Single edits to a nanobody against a ChsH2 OB-fold protein

The target, a ChsH2 C-terminal OB-fold domain-containing protein from Pseudomonadota: MQTAESRSPETQAAPSLAVLRCGACGKPTYPASAYGCQYCGAEPERGTVEQMPARGTLRNYVTVHAPLVRDMPPPFVVGEVDFAEGIREEVLLDVASEAELAPGMTVQGVIRADAPCGDRYPLRFVPASQEVQR

The starting binder, a 122-residue nanobody: QVQLVESGGGLVQPGGSLRLSCAASGFTISNARMGWYRQAPGKQRELVARFQSGYPPKYADSVKGRFTISGDNAKNTVYLQMNSLKPEDTAVYYCNAVLAGIIYGPGSYQYWGQGTQVTVSS

Backbone model:
Amino acid sequence: MQTAESRSPETQAAPSLAVLRCGACGKPTYPASAYGCQYCGAEPERGTVEQMPARGTLRNYVTVHAPLVRDMPPPFVVGEVDFAEGIREEVLLDVASEAELAPGMTVQGVIRADAPCGDRYPLRFVPASQEVQR
Amino acid sequence: QVQLVESGGGLVQPGGSLRLSCAASGFTISNARMGWYRQAPGKQRELVARFQSGYPPKYADSVKGRFTISGDNAKNTVYLQMNSLKPEDTAVYYCNAVLAGIIYGPGSYQYWGQGTQVTVSS
């Protein structure tokens, strides 16, 4: 008889970014649906879809107090994050306030399907502290 | 839940025509890079045609002038009109979608249909 209890962790894989890995120059383009390589112009079919960790360095952040994102009730915090291999993106930060943040800190993607607009924007980012943050 | 369902394959004589359909659910085709691929026995899967809203379609050299890819956003469906069919077109044809946007948890940004068989008998 197979133990069902040990199956749960494999269904909760960490969030990732899908990228187009160029088959000509080897560099990644985000998002994976890009029409071609942003560096060398190679056709997207010459590349492969890869996933990269949704973990990076927080560059800056701001609390948005206006309804600037469709269906996202303010206030919410947006940050600019440097991911691996030169990928930089704006992301939603799941923090109570900017007091939890500092430039240069590591942030990690998490799924928050039960957050405001979590059905549309479930990927959020949190400070990545293994001992302090839960 | 993302699904791609192909239909329209079958047996046809050389010179004939078929229209393949790929009905998409769980995403909007206007937000994806869509494609038709084919695989003959013992061969690698190859791109036949690419459709992406806002961009010109791309075709494999072997099908240019004979095949046309198109999309219908209202039906969320991509079509491959195949004319002047040749025995060399015999293959399983697969719909492919590469999604734009944020990953929502475990899963992929790339999806394939189950495939539909096209057989052109000489």

The site centres on a target loop running from Ala32 to Tyr35 and a nearby acidic patch, Glu43 to Glu45. The binder's CDR1 and CDR2 meet this region, while CDR3 extends over target Ala18, Val49, Gln51 and Leu123. Numbering is sequential along each chain and follows no antibody scheme.

All structures are computed models, and all binding effects are predicted from them rather than measured. Each mutant is made from and compared with the reference, meaning the best design so far.

1. Against the target, the Arg33→Leu form is predicted to perform worse than the reference. In CDR1, Arg33 hydrogen-bonds to the backbone of target Ala32, Ser33 and Ala34 and rests against Pro44. Leucine's side chain cannot donate those bonds, which probably explains why the mutant has no reliable placement.

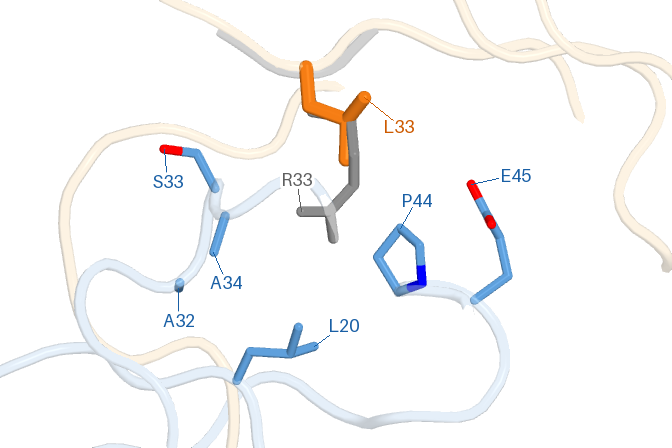
Arg33→Leu overlaid on the reference pose, with the old side chain gray, the new one orange and target residues, including Ala32 to Ala34 and Pro44, blue. Here and below, any dashes link polar atoms that lie close in one sampled model; the description keeps to bonds found in a majority of the models.

2. Applied to this binder, Tyr55→Ser is predicted to be strongly detrimental to binding. Tyr55 in CDR2 lies against target Tyr35. Serine is probably too small to replace the ring, and the mutant's binding mode is uncertain.

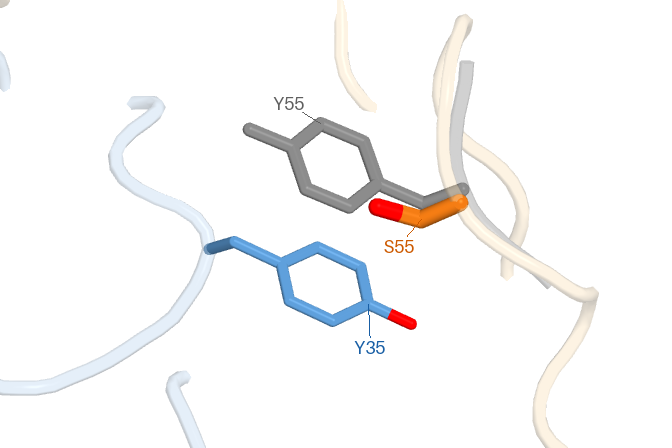
Tyr55→Ser overlaid on the reference pose, beside target Tyr35.

3. Next to the reference, the Ser108→Arg mutant is expected to bind far worse. Ser108 in CDR3 only grazes target Gln51, so lost contacts do not explain the result. Arginine may be too bulky here, but there is no dependable pose to confirm it.

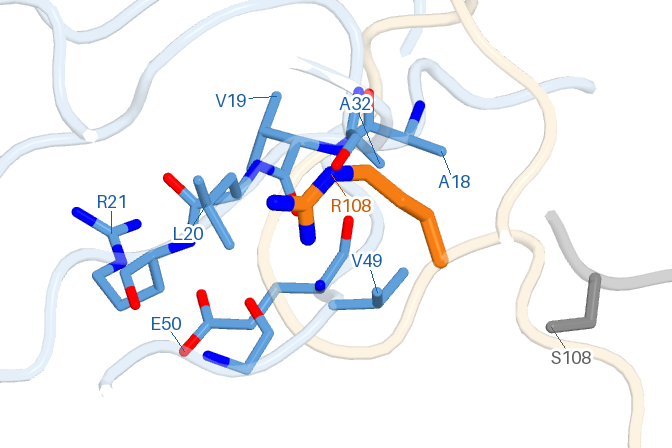
Ser108→Arg overlaid on the reference pose, near target Ala18 to Arg21 and Thr48 to Glu50.

4. The Ile103→Val form is predicted to perform better than the reference. This CDR3 residue keeps its contact with target Ala18, adds one with Gln51 and forms a main-chain hydrogen bond with the Ser16 backbone. The pose shifts: binder Tyr104 reaches target Ile111 and the binder's Gly105 backbone bonds to Gln51, while binder Val98 leaves target Ser33. The shorter side chain may let the loop sit closer to the target strand. This mutant becomes the reference.

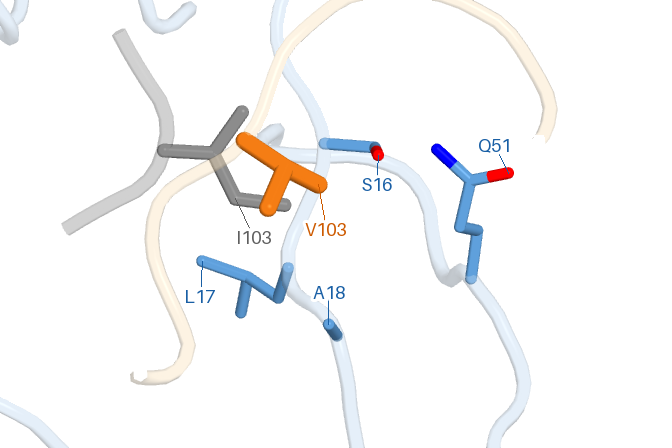
Ile103→Val with target Ser16, Leu17, Ala18 and Gln51.

5. Tyr104→Leu is predicted to be detrimental to binding. In the reference, this CDR3 tyrosine lies against target Pro15 and Ile111. Leucine holds no consistent contact and the pose moves, suggesting that this surface needs the reach or flat face of the ring.

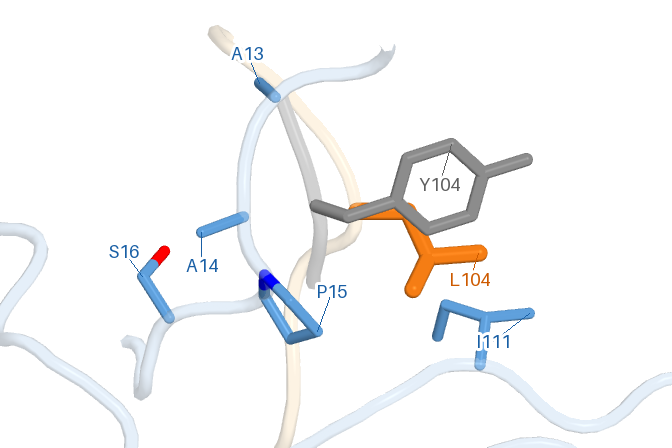
Tyr104→Leu with target Ala13 to Ser16 and Ile111.

6. Next to the reference, the Ala100→Met mutant is expected to bind far worse. Ala100 in CDR3 makes only glancing contact with target Pro31 and Ser33, and the mutant cannot be placed with confidence. A long side chain may crowd that target loop.

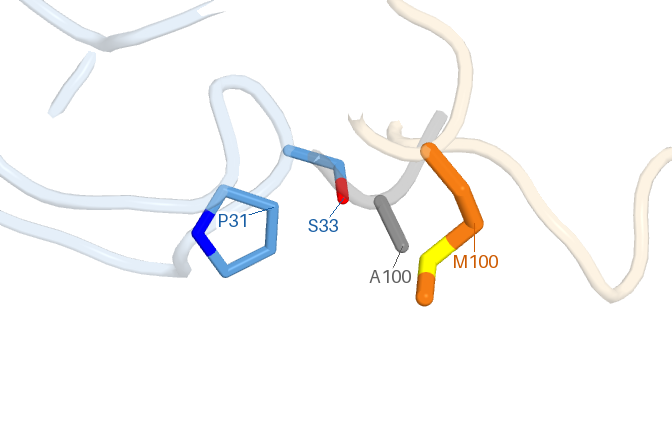
Ala100→Met with target Pro31 and Ser33.

7. Against the target, the Arg50→Asp form is predicted to perform far worse than the reference. Arg50 in CDR2 forms salt bridges with target Glu43 and Glu45 and leans on Pro44. Aspartate would bring a negative charge to this acidic patch, a plausible reason why no clear binding mode emerges.

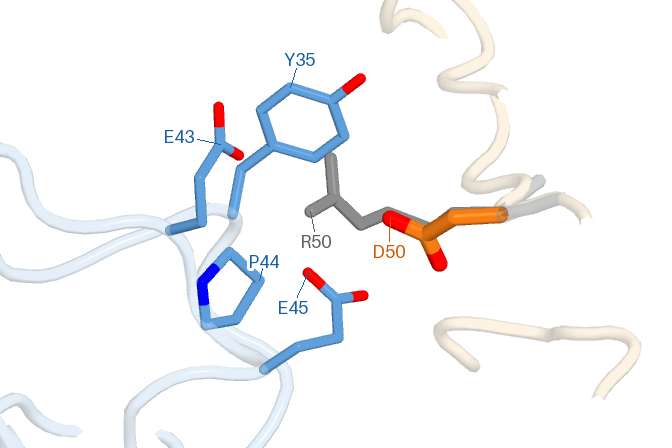
Arg50→Asp overlaid on the reference pose, with target Tyr35 and Glu43 to Glu45.

8. Asn31→Leu is predicted to be strongly detrimental to binding. Asn31 in CDR1 only brushes target Ser33, yet the mutant lacks a reliable pose. The contacts do not account for so large a loss.

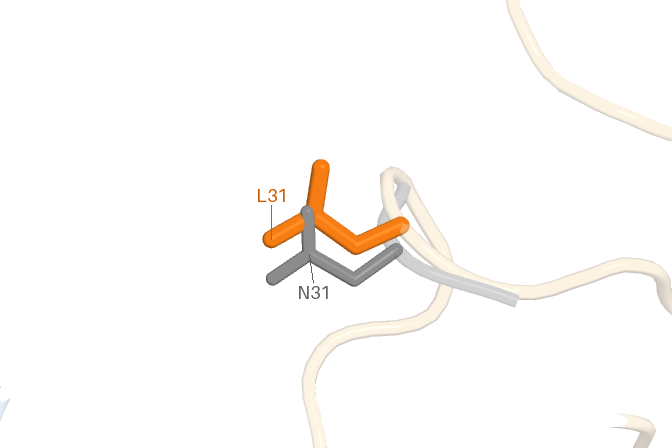
Asn31→Leu overlaid on the reference pose, with no target residue close enough to draw.

9. Compared with the reference, the Arg50→Gln mutant is expected to bind far worse. Glutamine is polar but cannot form salt bridges with target Glu43 and Glu45, and the placement is again uncertain. Since a neutral residue also fares badly, charge repulsion alone is unlikely to explain this position's sensitivity.

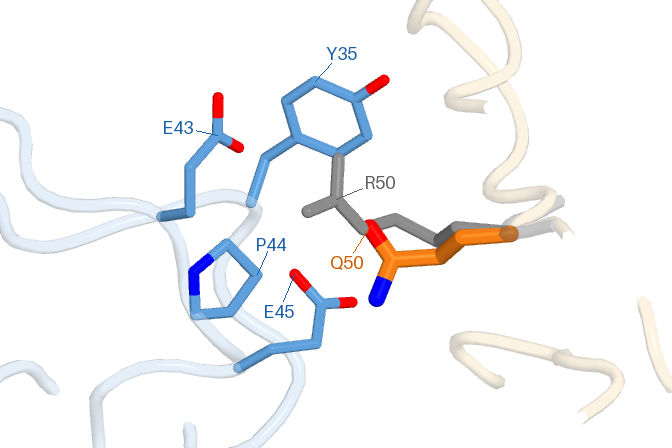
Arg50→Gln overlaid on the reference pose, with target Tyr35 and Glu43 to Glu45.

10. The Lys58→His form is predicted to perform far worse than the reference. Lys58 in CDR2 pairs its charge with target Glu43, whereas the mutant yields no trustworthy complex. Histidine, shorter and mostly uncharged at neutral pH, probably cannot sustain that salt bridge.

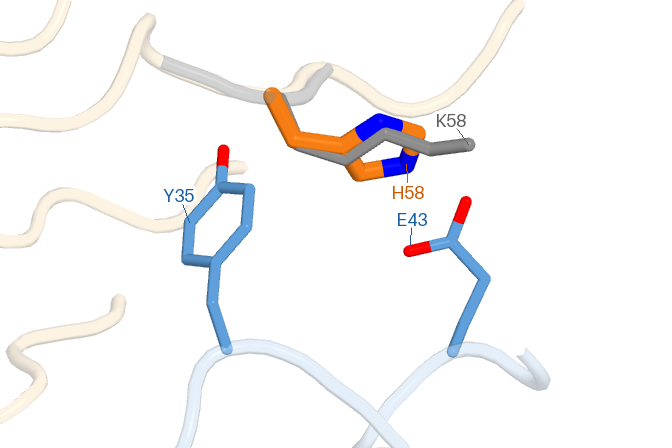
Lys58→His overlaid on the reference pose, with target Tyr35 and Glu43.

11. Applied to this binder, Arg50→Met is predicted to be strongly detrimental. Methionine offers a long chain that might still meet target Pro44, but no charge for the glutamates, and the pose is unresolved. Taken together, the aspartate, glutamine and methionine mutants point to arginine's charged tip as the important feature.

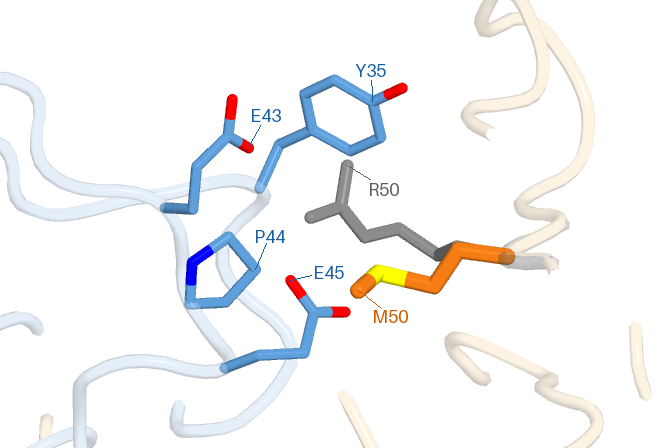
Arg50→Met overlaid on the reference pose, with target Tyr35 and Glu43 to Glu45.

12. Next to the reference, the Pro56→Ile mutant is expected to bind far worse. The backbone of Pro56 hydrogen-bonds to target Tyr35. Isoleucine has the same carbonyl yet gives no dependable placement, so proline's ring may be holding CDR2 in a suitable shape.

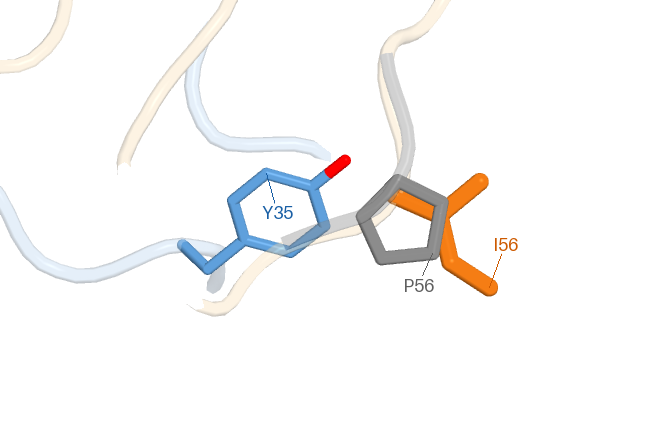
Pro56→Ile overlaid on the reference pose, beside target Tyr35.

13. Against the target, the Gly105→Asn form is predicted to perform on a par with the reference. This CDR3 position loses its backbone hydrogen bond to target Gln51, and asparagine finds no lasting partner. Binder Tyr104 gains contact with target Pro122, which may compensate. The edit is not carried forward.

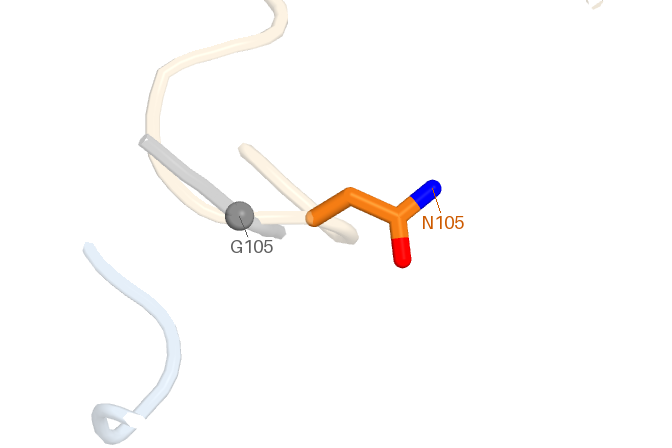
Gly105→Asn with the reference binder overlaid on the mutant pose and no target residue close enough to draw.

14. Gln52→Ala is predicted to be about neutral for binding. This CDR2 position trades a hydrogen bond to the target Ser33 backbone for contact with Tyr35. Binder Arg33 also comes against Tyr35, binder Arg50 gains a backbone hydrogen bond to it, and binder Val98 returns to Ser33. These gains may offset the lost bond. The reference keeps Gln52.

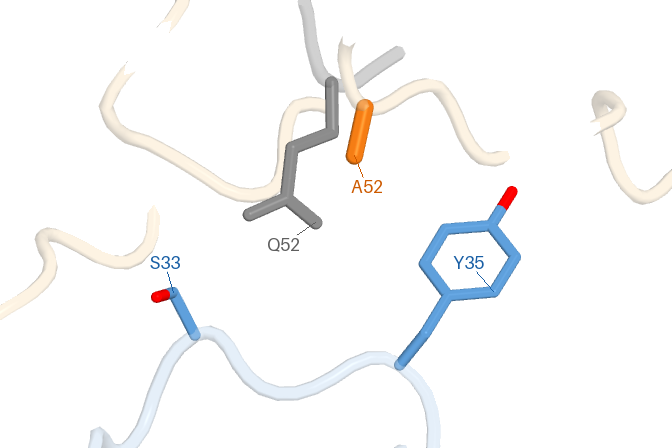
Gln52→Ala with target Ser33 and Tyr35.

15. Compared with the reference, the Tyr55→Asn mutant is expected to bind far worse. The edit removes the ring that meets target Tyr35 and leaves the pose in doubt. As with serine, a small polar side chain seems a poor substitute for aromatic packing.

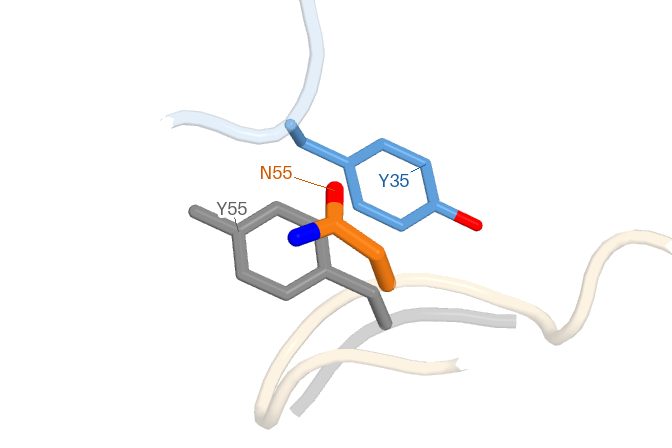
Tyr55→Asn overlaid on the reference pose, beside target Tyr35.

16. The Tyr109→Ala form is predicted to perform better than the reference. Tyr109 in CDR3 rests on target Ala18, Val49 and Gln51, which alanine scarcely reaches. Binder Val98 gains contact with target Ser33 and binder Gln110 with Val49, while binder Gly105 loses its bond to Gln51. Removing the ring may let neighbouring residues settle more favorably. This mutant, which retains Val103, becomes the reference.

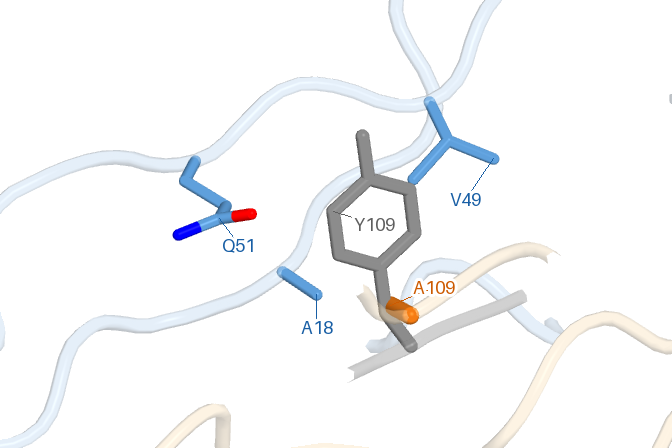
Tyr109→Ala with target Ala18, Val49 and Gln51.

17. Applied to this binder, Gly101→Leu is predicted to be strongly detrimental. Gly101 in CDR3 hydrogen-bonds to target Ala18, backbone to backbone, and the mutant has no well-defined pose. Leucine may lack room or disfavor the backbone angles that this pairing needs.

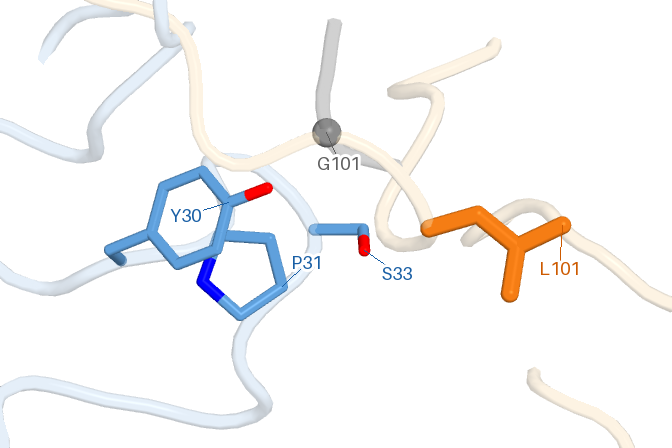
Gly101→Leu overlaid on the reference pose, with target Tyr30, Pro31 and Ser33.

18. Next to the reference, the Gly105→Pro mutant is expected to bind better. Gly105 has no persistent contact in the current reference, whereas proline lies against target Ala13 and Ala14. Its nonpolar ring plausibly suits those methyl groups and may also stiffen CDR3. The edit is kept.

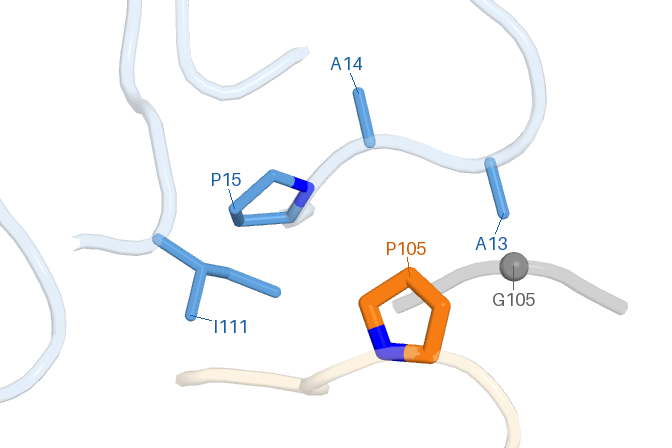
Gly105→Pro with target Ala13, Ala14, Pro15 and Ile111.

The best design overall combines Ile103→Val, Tyr109→Ala and Gly105→Pro. It is predicted to bind far better than the starting nanobody, with moderate confidence in the modelled interface.

Final sequence: QVQLVESGGGLVQPGGSLRLSCAASGFTISNARMGWYRQAPGKQRELVARFQSGYPPKYADSVKGRFTISGDNAKNTVYLQMNSLKPEDTAVYYCNAVLAGIVYPPGSAQYWGQGTQVTVSS

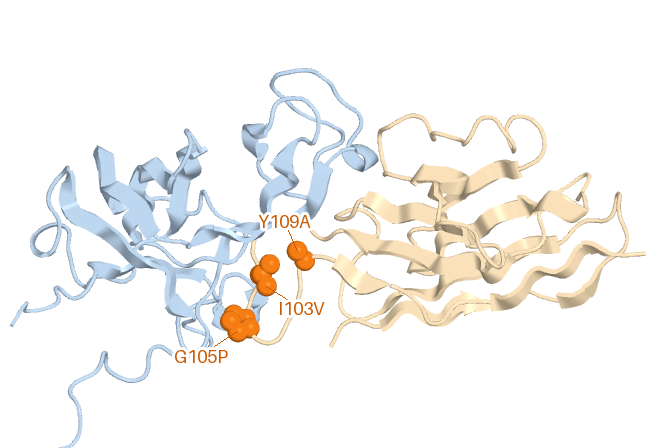
The whole final complex, with the target pale blue, the binder pale orange and side chains that differ from the start as orange spheres.

For this target, the predictions favor positive charge facing Glu43 and Glu45, supplied by binder Arg50 and Lys58, and a long hydrogen-bond donor, binder Arg33, reaching the target backbone from Ala32 to Ala34. Beside target Tyr35, they favor an aromatic ring at binder position 55 and proline at 56. Binder position 52 tolerates alanine.

In the binder's CDR3, the predictions favor close fit: small residues at 100, 101, 108 and 109, and valine at 103, with the backbones of 101 and 103 pairing with target Ala18 and Ser16. They also favor tyrosine at 104, against target Ile111, Pro122 and Leu123, and proline at 105, against target Ala13 and Ala14. Binder Leu47, Val98, Ile102 and Gln110 make contacts too, but remain untested.

The predictions argue against removing the binder's charges at 33, 50 or 58, giving up the rings at 55, 56 or 104, adding bulk at 100, 101 or 108, and placing leucine at 31. A position that makes little contact with this target is not necessarily free to change.